Q: What chemical problem does this site on the general stress protein CsbD from Chitinophaga pose?

A: It mixes greasy and polar surface. A helix presents leucines and valines among charged and amide side chains, with loops alongside, so a binder must cover hydrocarbon without stranding polar groups. All structures and binding outcomes here are computed, and none has been tested experimentally.

Q: The target sequence is: MKIQLHNWWELKKRLQKRYSHLSEEDLTYEYGKEQELIVRLQKKTGTSHDDMVRIIKSFQVAYLQHELL

The starting binder, a 94-residue minibinder, is: SNLSSDQLSILSLVIKKNKGEIKRMLAAIDDERIFRRELDKLGPIARADIRRLAREHGVDLSEDEVQDVVRAFRRLVFSVFRVRLARRRAAAAQ

This is the structural model for those sequences.
Amino acid sequence: MKIQLHNWWELKKRLQKRYSHLSEEDLTYEYGKEQELIVRLQKKTGTSHDDMVRIIKSFQVAYLQHELL
Amino acid sequence: SNLSSDQLSILSLVIKKNKGEIKRMLAAIDDERIFRRELDKLGPIARADIRRLAREHGVDLSEDEVQDVVRAFRRLVFSVFRVRLARRRAAAAQ
């Protein structure tokens, strides 16, 4: 099962903060099209697939922490 | 540590399912030793929830993978406790 991008708004904000050159168009996402988003982010950031997945997972964990704070 | 996408999905679900109890513990306890003891009591409940949630969602987790999710659950909850404790101590010092 691919990583679920629940709460896209918070993930989007974290991506924009880390990669300030990403446009709104770069951060276009539809449920079920997570791989298309990951590939686009790889190209725009120069980040490997594994590293991009790891970064997105870390933002998801950070969001879970924030929800409990 | 490095959870699979399936394990992370289950972690999110078990956190959501136990959110009320976690928040009650965070509000009531400001002692690290006491919080760890209560978190230890929550551990078996979380493990049962993880197994049930994995079954419900068609995710096949080995016993080692279940244990990794339990460890991640405990680590996440305890990290929140430490942040909240530090905030309370900073507020009390003002």
């Amino acid at each position: 099962m691919k990583i679920q991008l629940h709460n896209w708004w918070e993930l989007k904000k974290r991506l924009q903060k880390r990669y300030s050159h990403l446009s709104e168009e770069d951060l276009t996402y539809e449920y079920g099209k997570e791989q298309e988003l990951i590939v686009r982010l790889q190209k725009k950031t120069g980040t490997s697939h594994d590293d991009m997945v790891r970064i997105i997972k870390s933002f998801q964990v950070a969001y879970l922490q924030h929800e409990l704070l | 540590s490095n959870l699979s996408s399936d394990q992370l999905s289950i972690l999110s679900l078990v956190i959501k399912k136990n959110k009320g109890e976690i928040k009650r513990m965070l509000a009531a306890i400001d002692d690290e030793r006491i919080f760890r003891r209560e978190l230890d009591k929550l551990g078996p409940i979380a493990r049962a929830d993880i197994r049930r949630l994995a079954r419900e969602h068609g995710v096949d987790l080995s016993e080692d993978e279940v244990q990794d999710v339990v460890r991640a659950f405990r680590r996440l909850v305890f990290s929140v406790f430490r942040v909240r404790l530090a905030r309370r101590r900073a507020a009390a010092a003002q």

What does L8E/L76M do to it?

A: Predicted affinity is lower, and no reliable pose emerges. In the parent sequence, binder Leu8 lies against target Lys57 and Gln60, and binder Leu76 against target Leu64 and Gln65. Burying a glutamate may be costly, but the two mutations cannot be separated.

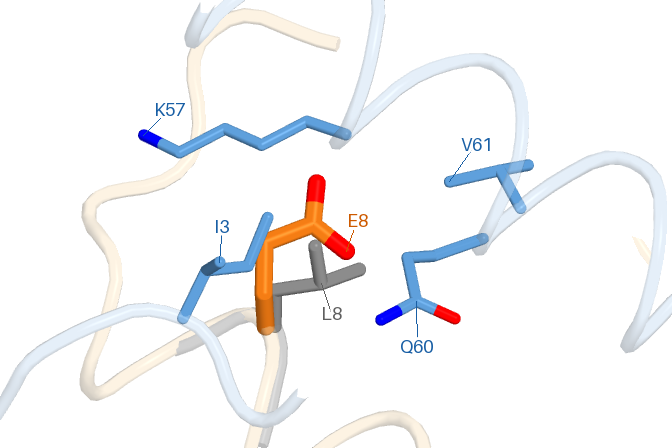
L8E overlaid on the parent's pose near target Lys57 and Gln60, with the old side chain gray, the new one orange and target residues blue. The close-ups each come from a single predicted structure, whose polar contacts are dashed; a bond that most other predictions lack is treated as absent in the text.

Q: What about L11M/I22V?

A: Predicted affinity is about the same. Binder Met11 only grazes target Leu64, which Leu11 rests against. Binder Val22 still meets target Leu68, and binder Lys23 joins it, perhaps compensating. The parent sequence stays.

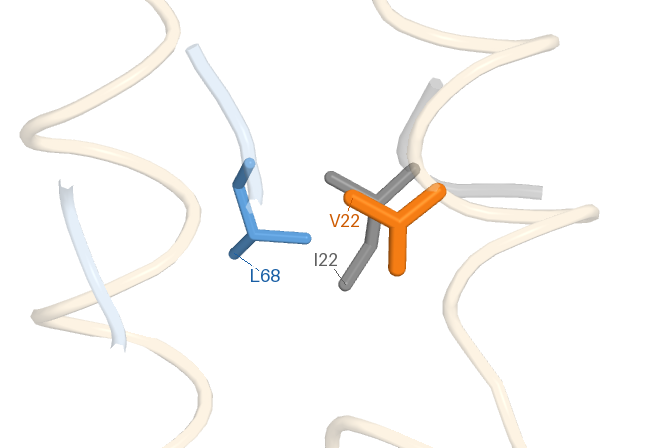
I22V beside target Leu68.

Q: How does K19M/H57N fare?

A: This variant is predicted to bind far more tightly and becomes the parent sequence. Binder position 19 trades a salt bridge to target Glu67 for nonpolar contact with target Leu68. Binder Asn57 reaches target Met1, whereas His57 has no steady partner. Covering a leucine may be worth more than an exposed ion pair, but neither mutation is tested alone. The pose also shifts, bringing binder Ser5 to target Lys57 and binder Leu8 to target Arg54.

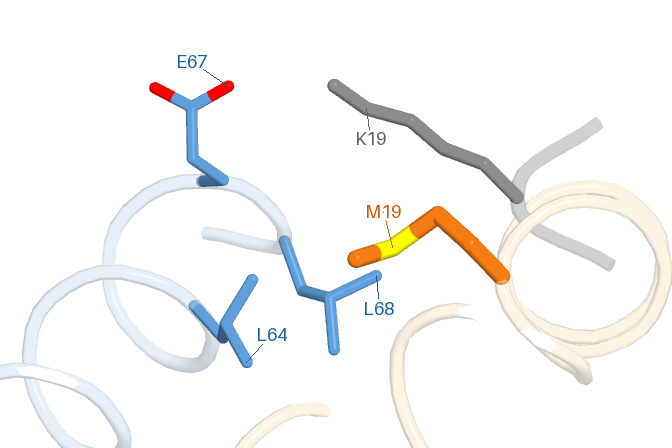
K19M with target Leu64, Glu67 and Leu68.

Q: And L11I/S79Q?

A: The modelled interface is essentially unchanged, so neither mutation is kept. Binder position 11, now facing target Val61, touches it with either isomer. Binder Gln79 hydrogen-bonds to target Gln65 as Ser79 does.

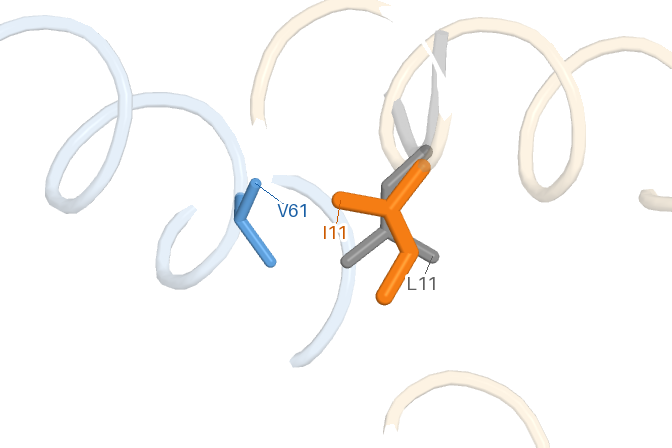
L11I beside target Val61.

Q: What happens with L26E/R87K?

A: Predicted affinity falls sharply, and the model cannot place the binder with confidence. In the parent sequence, binder Leu26 covers target Leu68, while binder Arg87 just brushes target Leu69. A carboxylate facing leucine is the likelier culprit, though that is an inference.

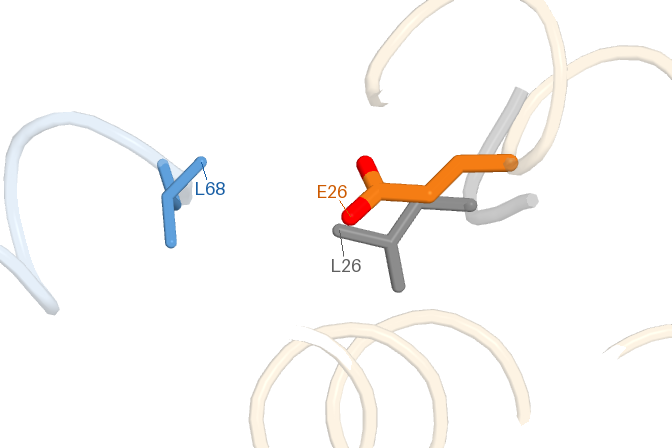
L26E beside target Leu68.

Q: What does L13Y do?

A: It is predicted to bind more weakly. Binder Leu13 skims target Met1, but the tyrosine finds no lasting partner. Binder Ser5 also leaves target Lys57 for Val53, so the ring may disturb the fit while adding nothing.

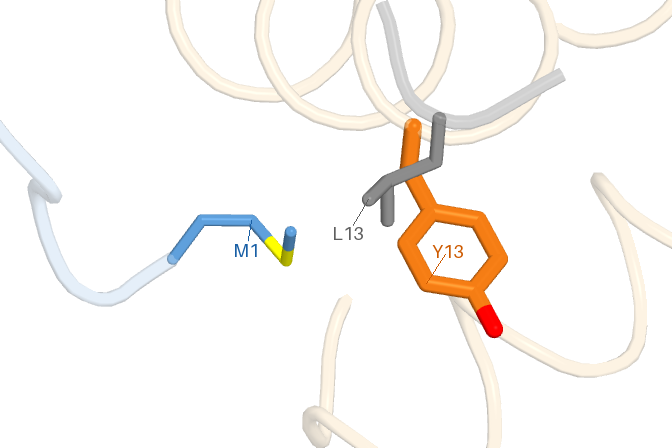
L13Y near target Met1.

Q: And L13Y/I15T?

A: Predicted affinity is much lower. Binder Tyr13 does reach target Met1 here, and binder Thr15 still touches target Leu64, but the backbone hydrogen bond from binder Ser5 to target Lys57 is lost. The drop exceeds that of L13Y alone, suggesting that a small polar threonine covers Leu64 less well than isoleucine.

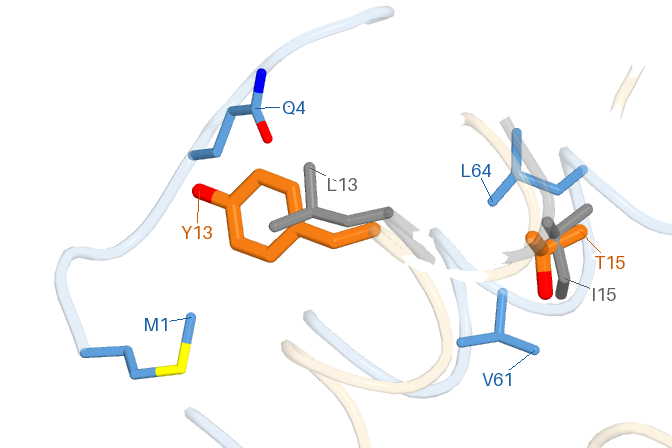
L13Y/I15T with target Met1, Gln4, Val61 and Leu64.

Q: How does L8V/I22D do?

A: By the model it is far less likely to bind, and no dependable pose is found. Binder Leu8 ordinarily lies along target Arg54 and Lys57, and binder Ile22 against target Leu68. Valine shortens the reach, and aspartate brings charge to a greasy patch. Either could be responsible.

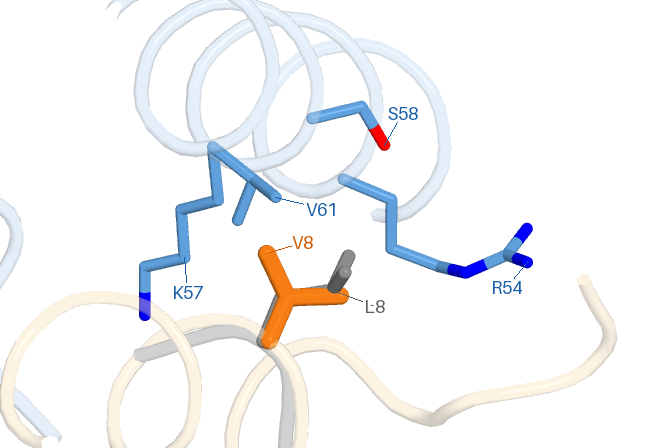
L8V overlaid on the parent's pose near target Arg54 and Lys57.

Q: What about K23V/R84H?

A: The modelled interface deteriorates. Binder His84 keeps the arginine's hydrogen bond to the backbone of target Leu68 and adds contact with Leu69. However, binder Val23 hardly reaches Leu68, which the longer lysine lies against, and binder Leu26 loses it too. Thinner cover of that leucine may explain the result.

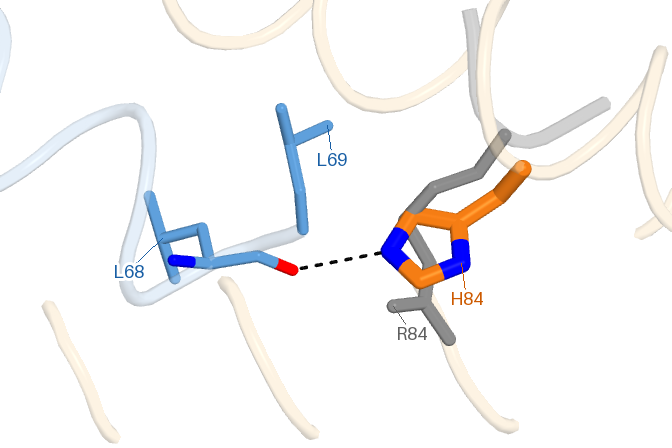
R84H with target Leu68 and Leu69.

Q: And S12Y/L13Y?

A: Predicted affinity rises, making this the parent sequence. Where binder Ser12 makes only glancing contact, Tyr12 settles against target His6, Gln60, Val61 and Leu64 and hydrogen-bonds to Asn7. Binder Tyr13 now lies against target Met1 and His6, with hydrogen bonds to Gln4 and His6. A ring bearing a hydroxyl suits this mixed surface. Since L13Y alone is unfavorable, Tyr13 appears to depend on its neighbor.

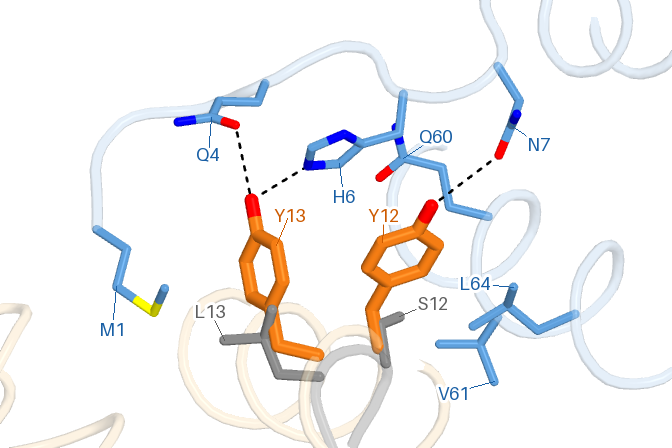
S12Y/L13Y with target Met1, Gln4, His6, Asn7, Gln60, Val61 and Leu64.

Q: What does Y12A/Y13L do?

A: The variant is predicted to bind more weakly. Binder Ala12 scarcely touches target Val61 and Leu64, and binder Leu13 has no stable contact. The tyrosines' hydrogen bonds to the target's N-terminal loop vanish, which probably contributes.

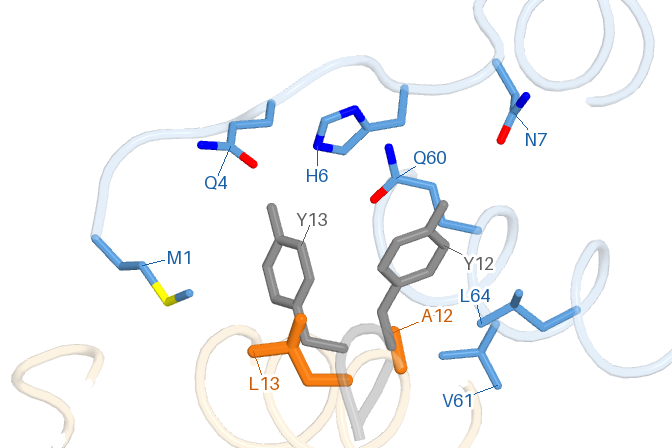
Y12A/Y13L with target Gln4, His6, Asn7, Val61 and Leu64.

Q: And G20P?

A: Predicted affinity holds level. Neither glycine nor proline at binder position 20 makes steady contact with the target. Proline often disrupts helices, yet no penalty shows here. The parent sequence keeps glycine.

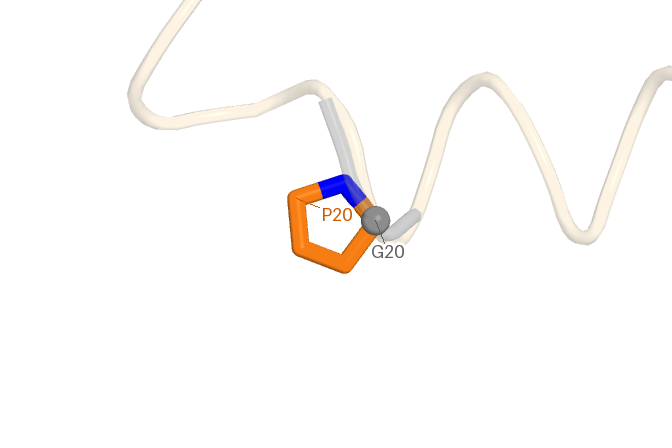
G20P, with no target residue close enough to draw.

Q: How does Y12L fare?

A: Predicted affinity is lower. Binder Leu12 retains target Gln60, Val61 and Leu64 but misses His6 and Asn7, and binder Tyr13 loses His6 as well. New hydrogen bonds elsewhere, including binder Ser5 to target Lys57, do not make up for it. Tyr12 seems to bridge the target's helix and loop while positioning Tyr13.

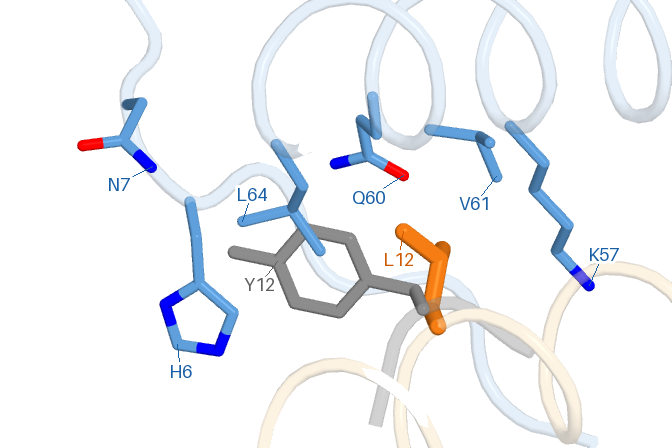
Y12L with target His6, Asn7, Gln60, Val61 and Leu64.

Q: What about R84K?

A: The modelled interface improves, and this becomes the parent sequence. Binder Arg84 hydrogen-bonds to the backbone of target Leu68 and Leu69, and Lys84 only to Leu69, so local contacts do not explain the gain. Farther away, binder Ser5 bonds to target Lys57 again, possibly reflecting a subtle reseating.

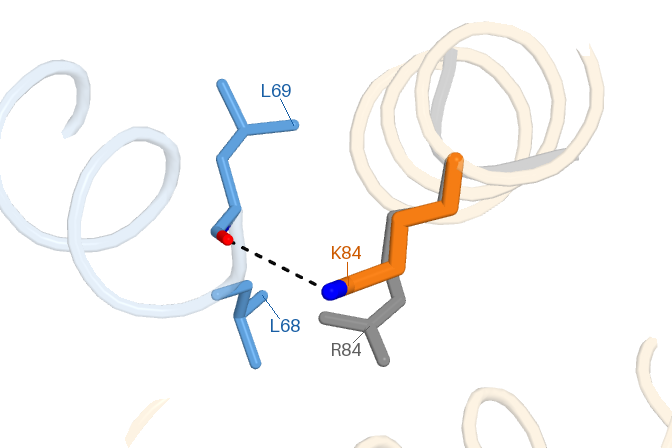
R84K with target Leu68 and Leu69.

Q: And L8A/L11Q?

A: Predicted affinity falls steeply. Binder Ala8 still touches target Lys57 but no longer Arg54, and binder Gln11 sets a polar amide by target Val61. Binder Ser5 and Ser9 both lose their hydrogen bonds to Lys57. The leucines may seat this end of the helix, though their separate shares are unknown.

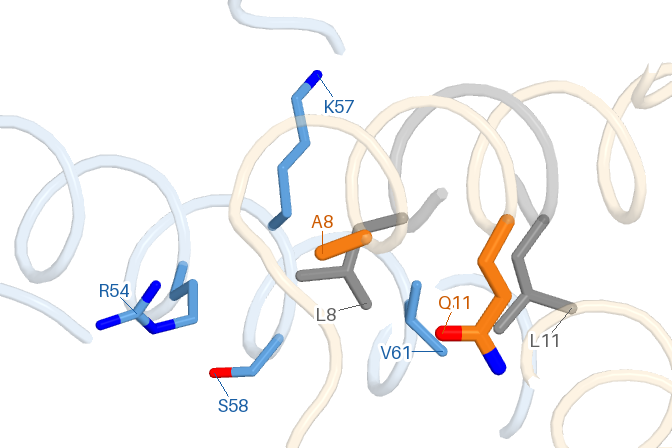
L8A/L11Q with target Arg54, Lys57 and Val61.

Q: What does K84I do?

A: Predicted affinity barely moves, and lysine is retained. Binder Ile84 gives up the hydrogen bond to target Leu69 and only lightly touches Leu68 and Leu69. That bond therefore looks dispensable, and the advantage of R84K may lie in removing arginine.

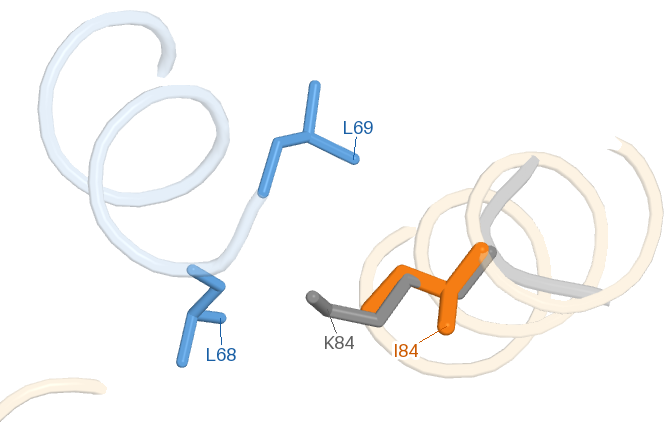
K84I with target Leu68 and Leu69.

Q: How about S9V?

A: It is predicted to bind much more weakly. Binder Ser9 touches target Met1 and hydrogen-bonds to target Lys57. Valine contacts both but cannot form that bond. The bonds from binder Ser5 to Lys57 and from binder Asp6 to the Met1 backbone disappear too, suggesting a linked polar network.

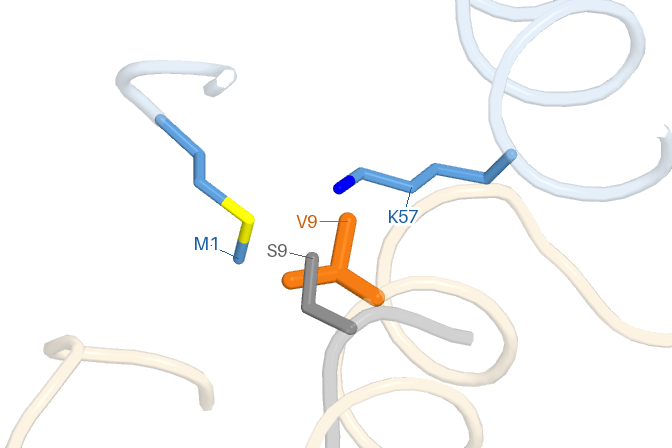
S9V with target Met1 and Lys57.

Q: And S9Y?

A: Again, predicted affinity is far lower. Binder Tyr9 lies against target Met1 and Lys57, and the same hydrogen bonds are lost. A hydroxyl alone is apparently not enough: it probably has to sit close to the backbone, as in serine.

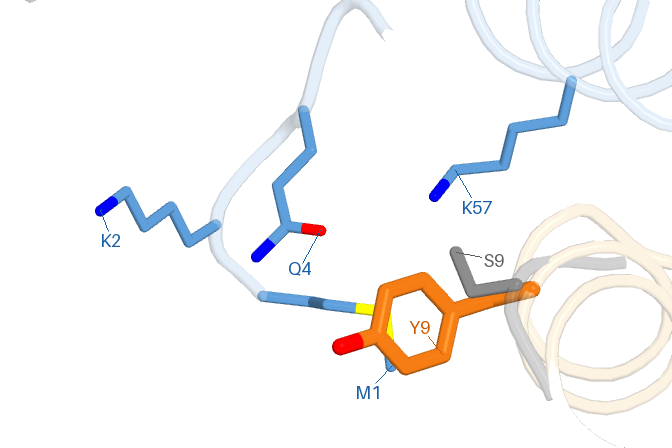
S9Y with target Met1, Lys2, Gln4 and Lys57.

Q: What happens with I15L/S79A?

A: The modelled interface is about as good as before, and neither mutation is adopted. Binder Leu15 sits more loosely by target Leu64 than Ile15 does. Binder Ala79 cannot hydrogen-bond to target Gln65, but a backbone hydrogen bond appears between binder Leu76 and Gln65, perhaps offsetting the loss.

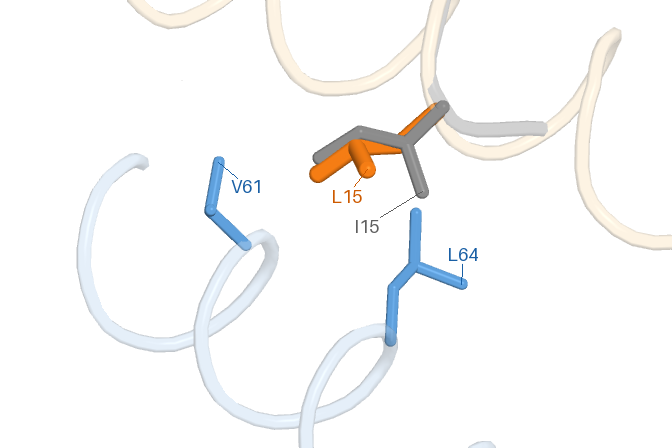
I15L with target Val61 and Leu64.

Q: Which design comes out best overall?

A: The one carrying S12Y/L13Y/K19M/H57N/R84K. It has a confidently modelled interface and is predicted to bind far more tightly than the starting binder.

Its sequence is: SNLSSDQLSILYYVIKKNMGEIKRMLAAIDDERIFRRELDKLGPIARADIRRLARENGVDLSEDEVQDVVRAFRRLVFSVFRVKLARRRAAAAQ

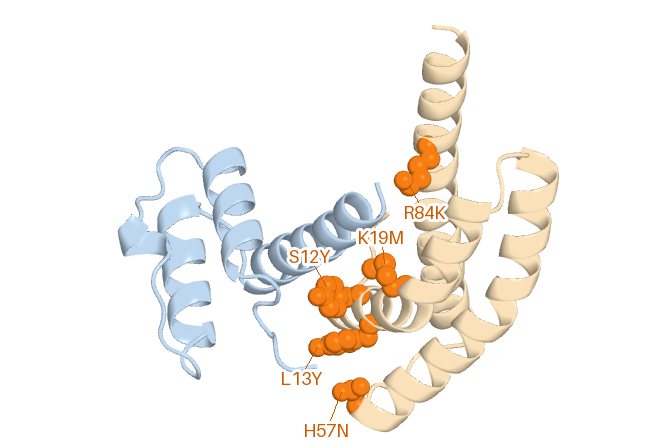
The whole final complex, with the target pale blue, the binder pale orange and side chains that differ from the start as orange spheres.

Q: What does this target want from a binder?

A: The predictions favor nonpolar cover along the target's helix: binder Leu8 against Arg54 and Lys57, Leu11 on Val61, Ile15 and Met19 on Leu64, and Met19, Ile22, Leu26 and the stem of Lys23 around Leu68. They also favor tyrosines together at binder positions 12 and 13, engaging the target's N-terminal loop, and a small serine at 9 to bond with target Lys57. Binder Asn57, which arrives together with Met19, meets target Met1.

Conservative swaps at binder positions 11, 15 and 22 appear tolerated, and 20 and 79 are forgiving. At 84, lysine or isoleucine is preferred to arginine. The model argues against valine or tyrosine at 9 and against Tyr13 without Tyr12. It also disfavors variants that shrink Leu8 or put polar or acidic side chains at 8, 11, 15, 22 or 26, although that evidence comes from paired mutations.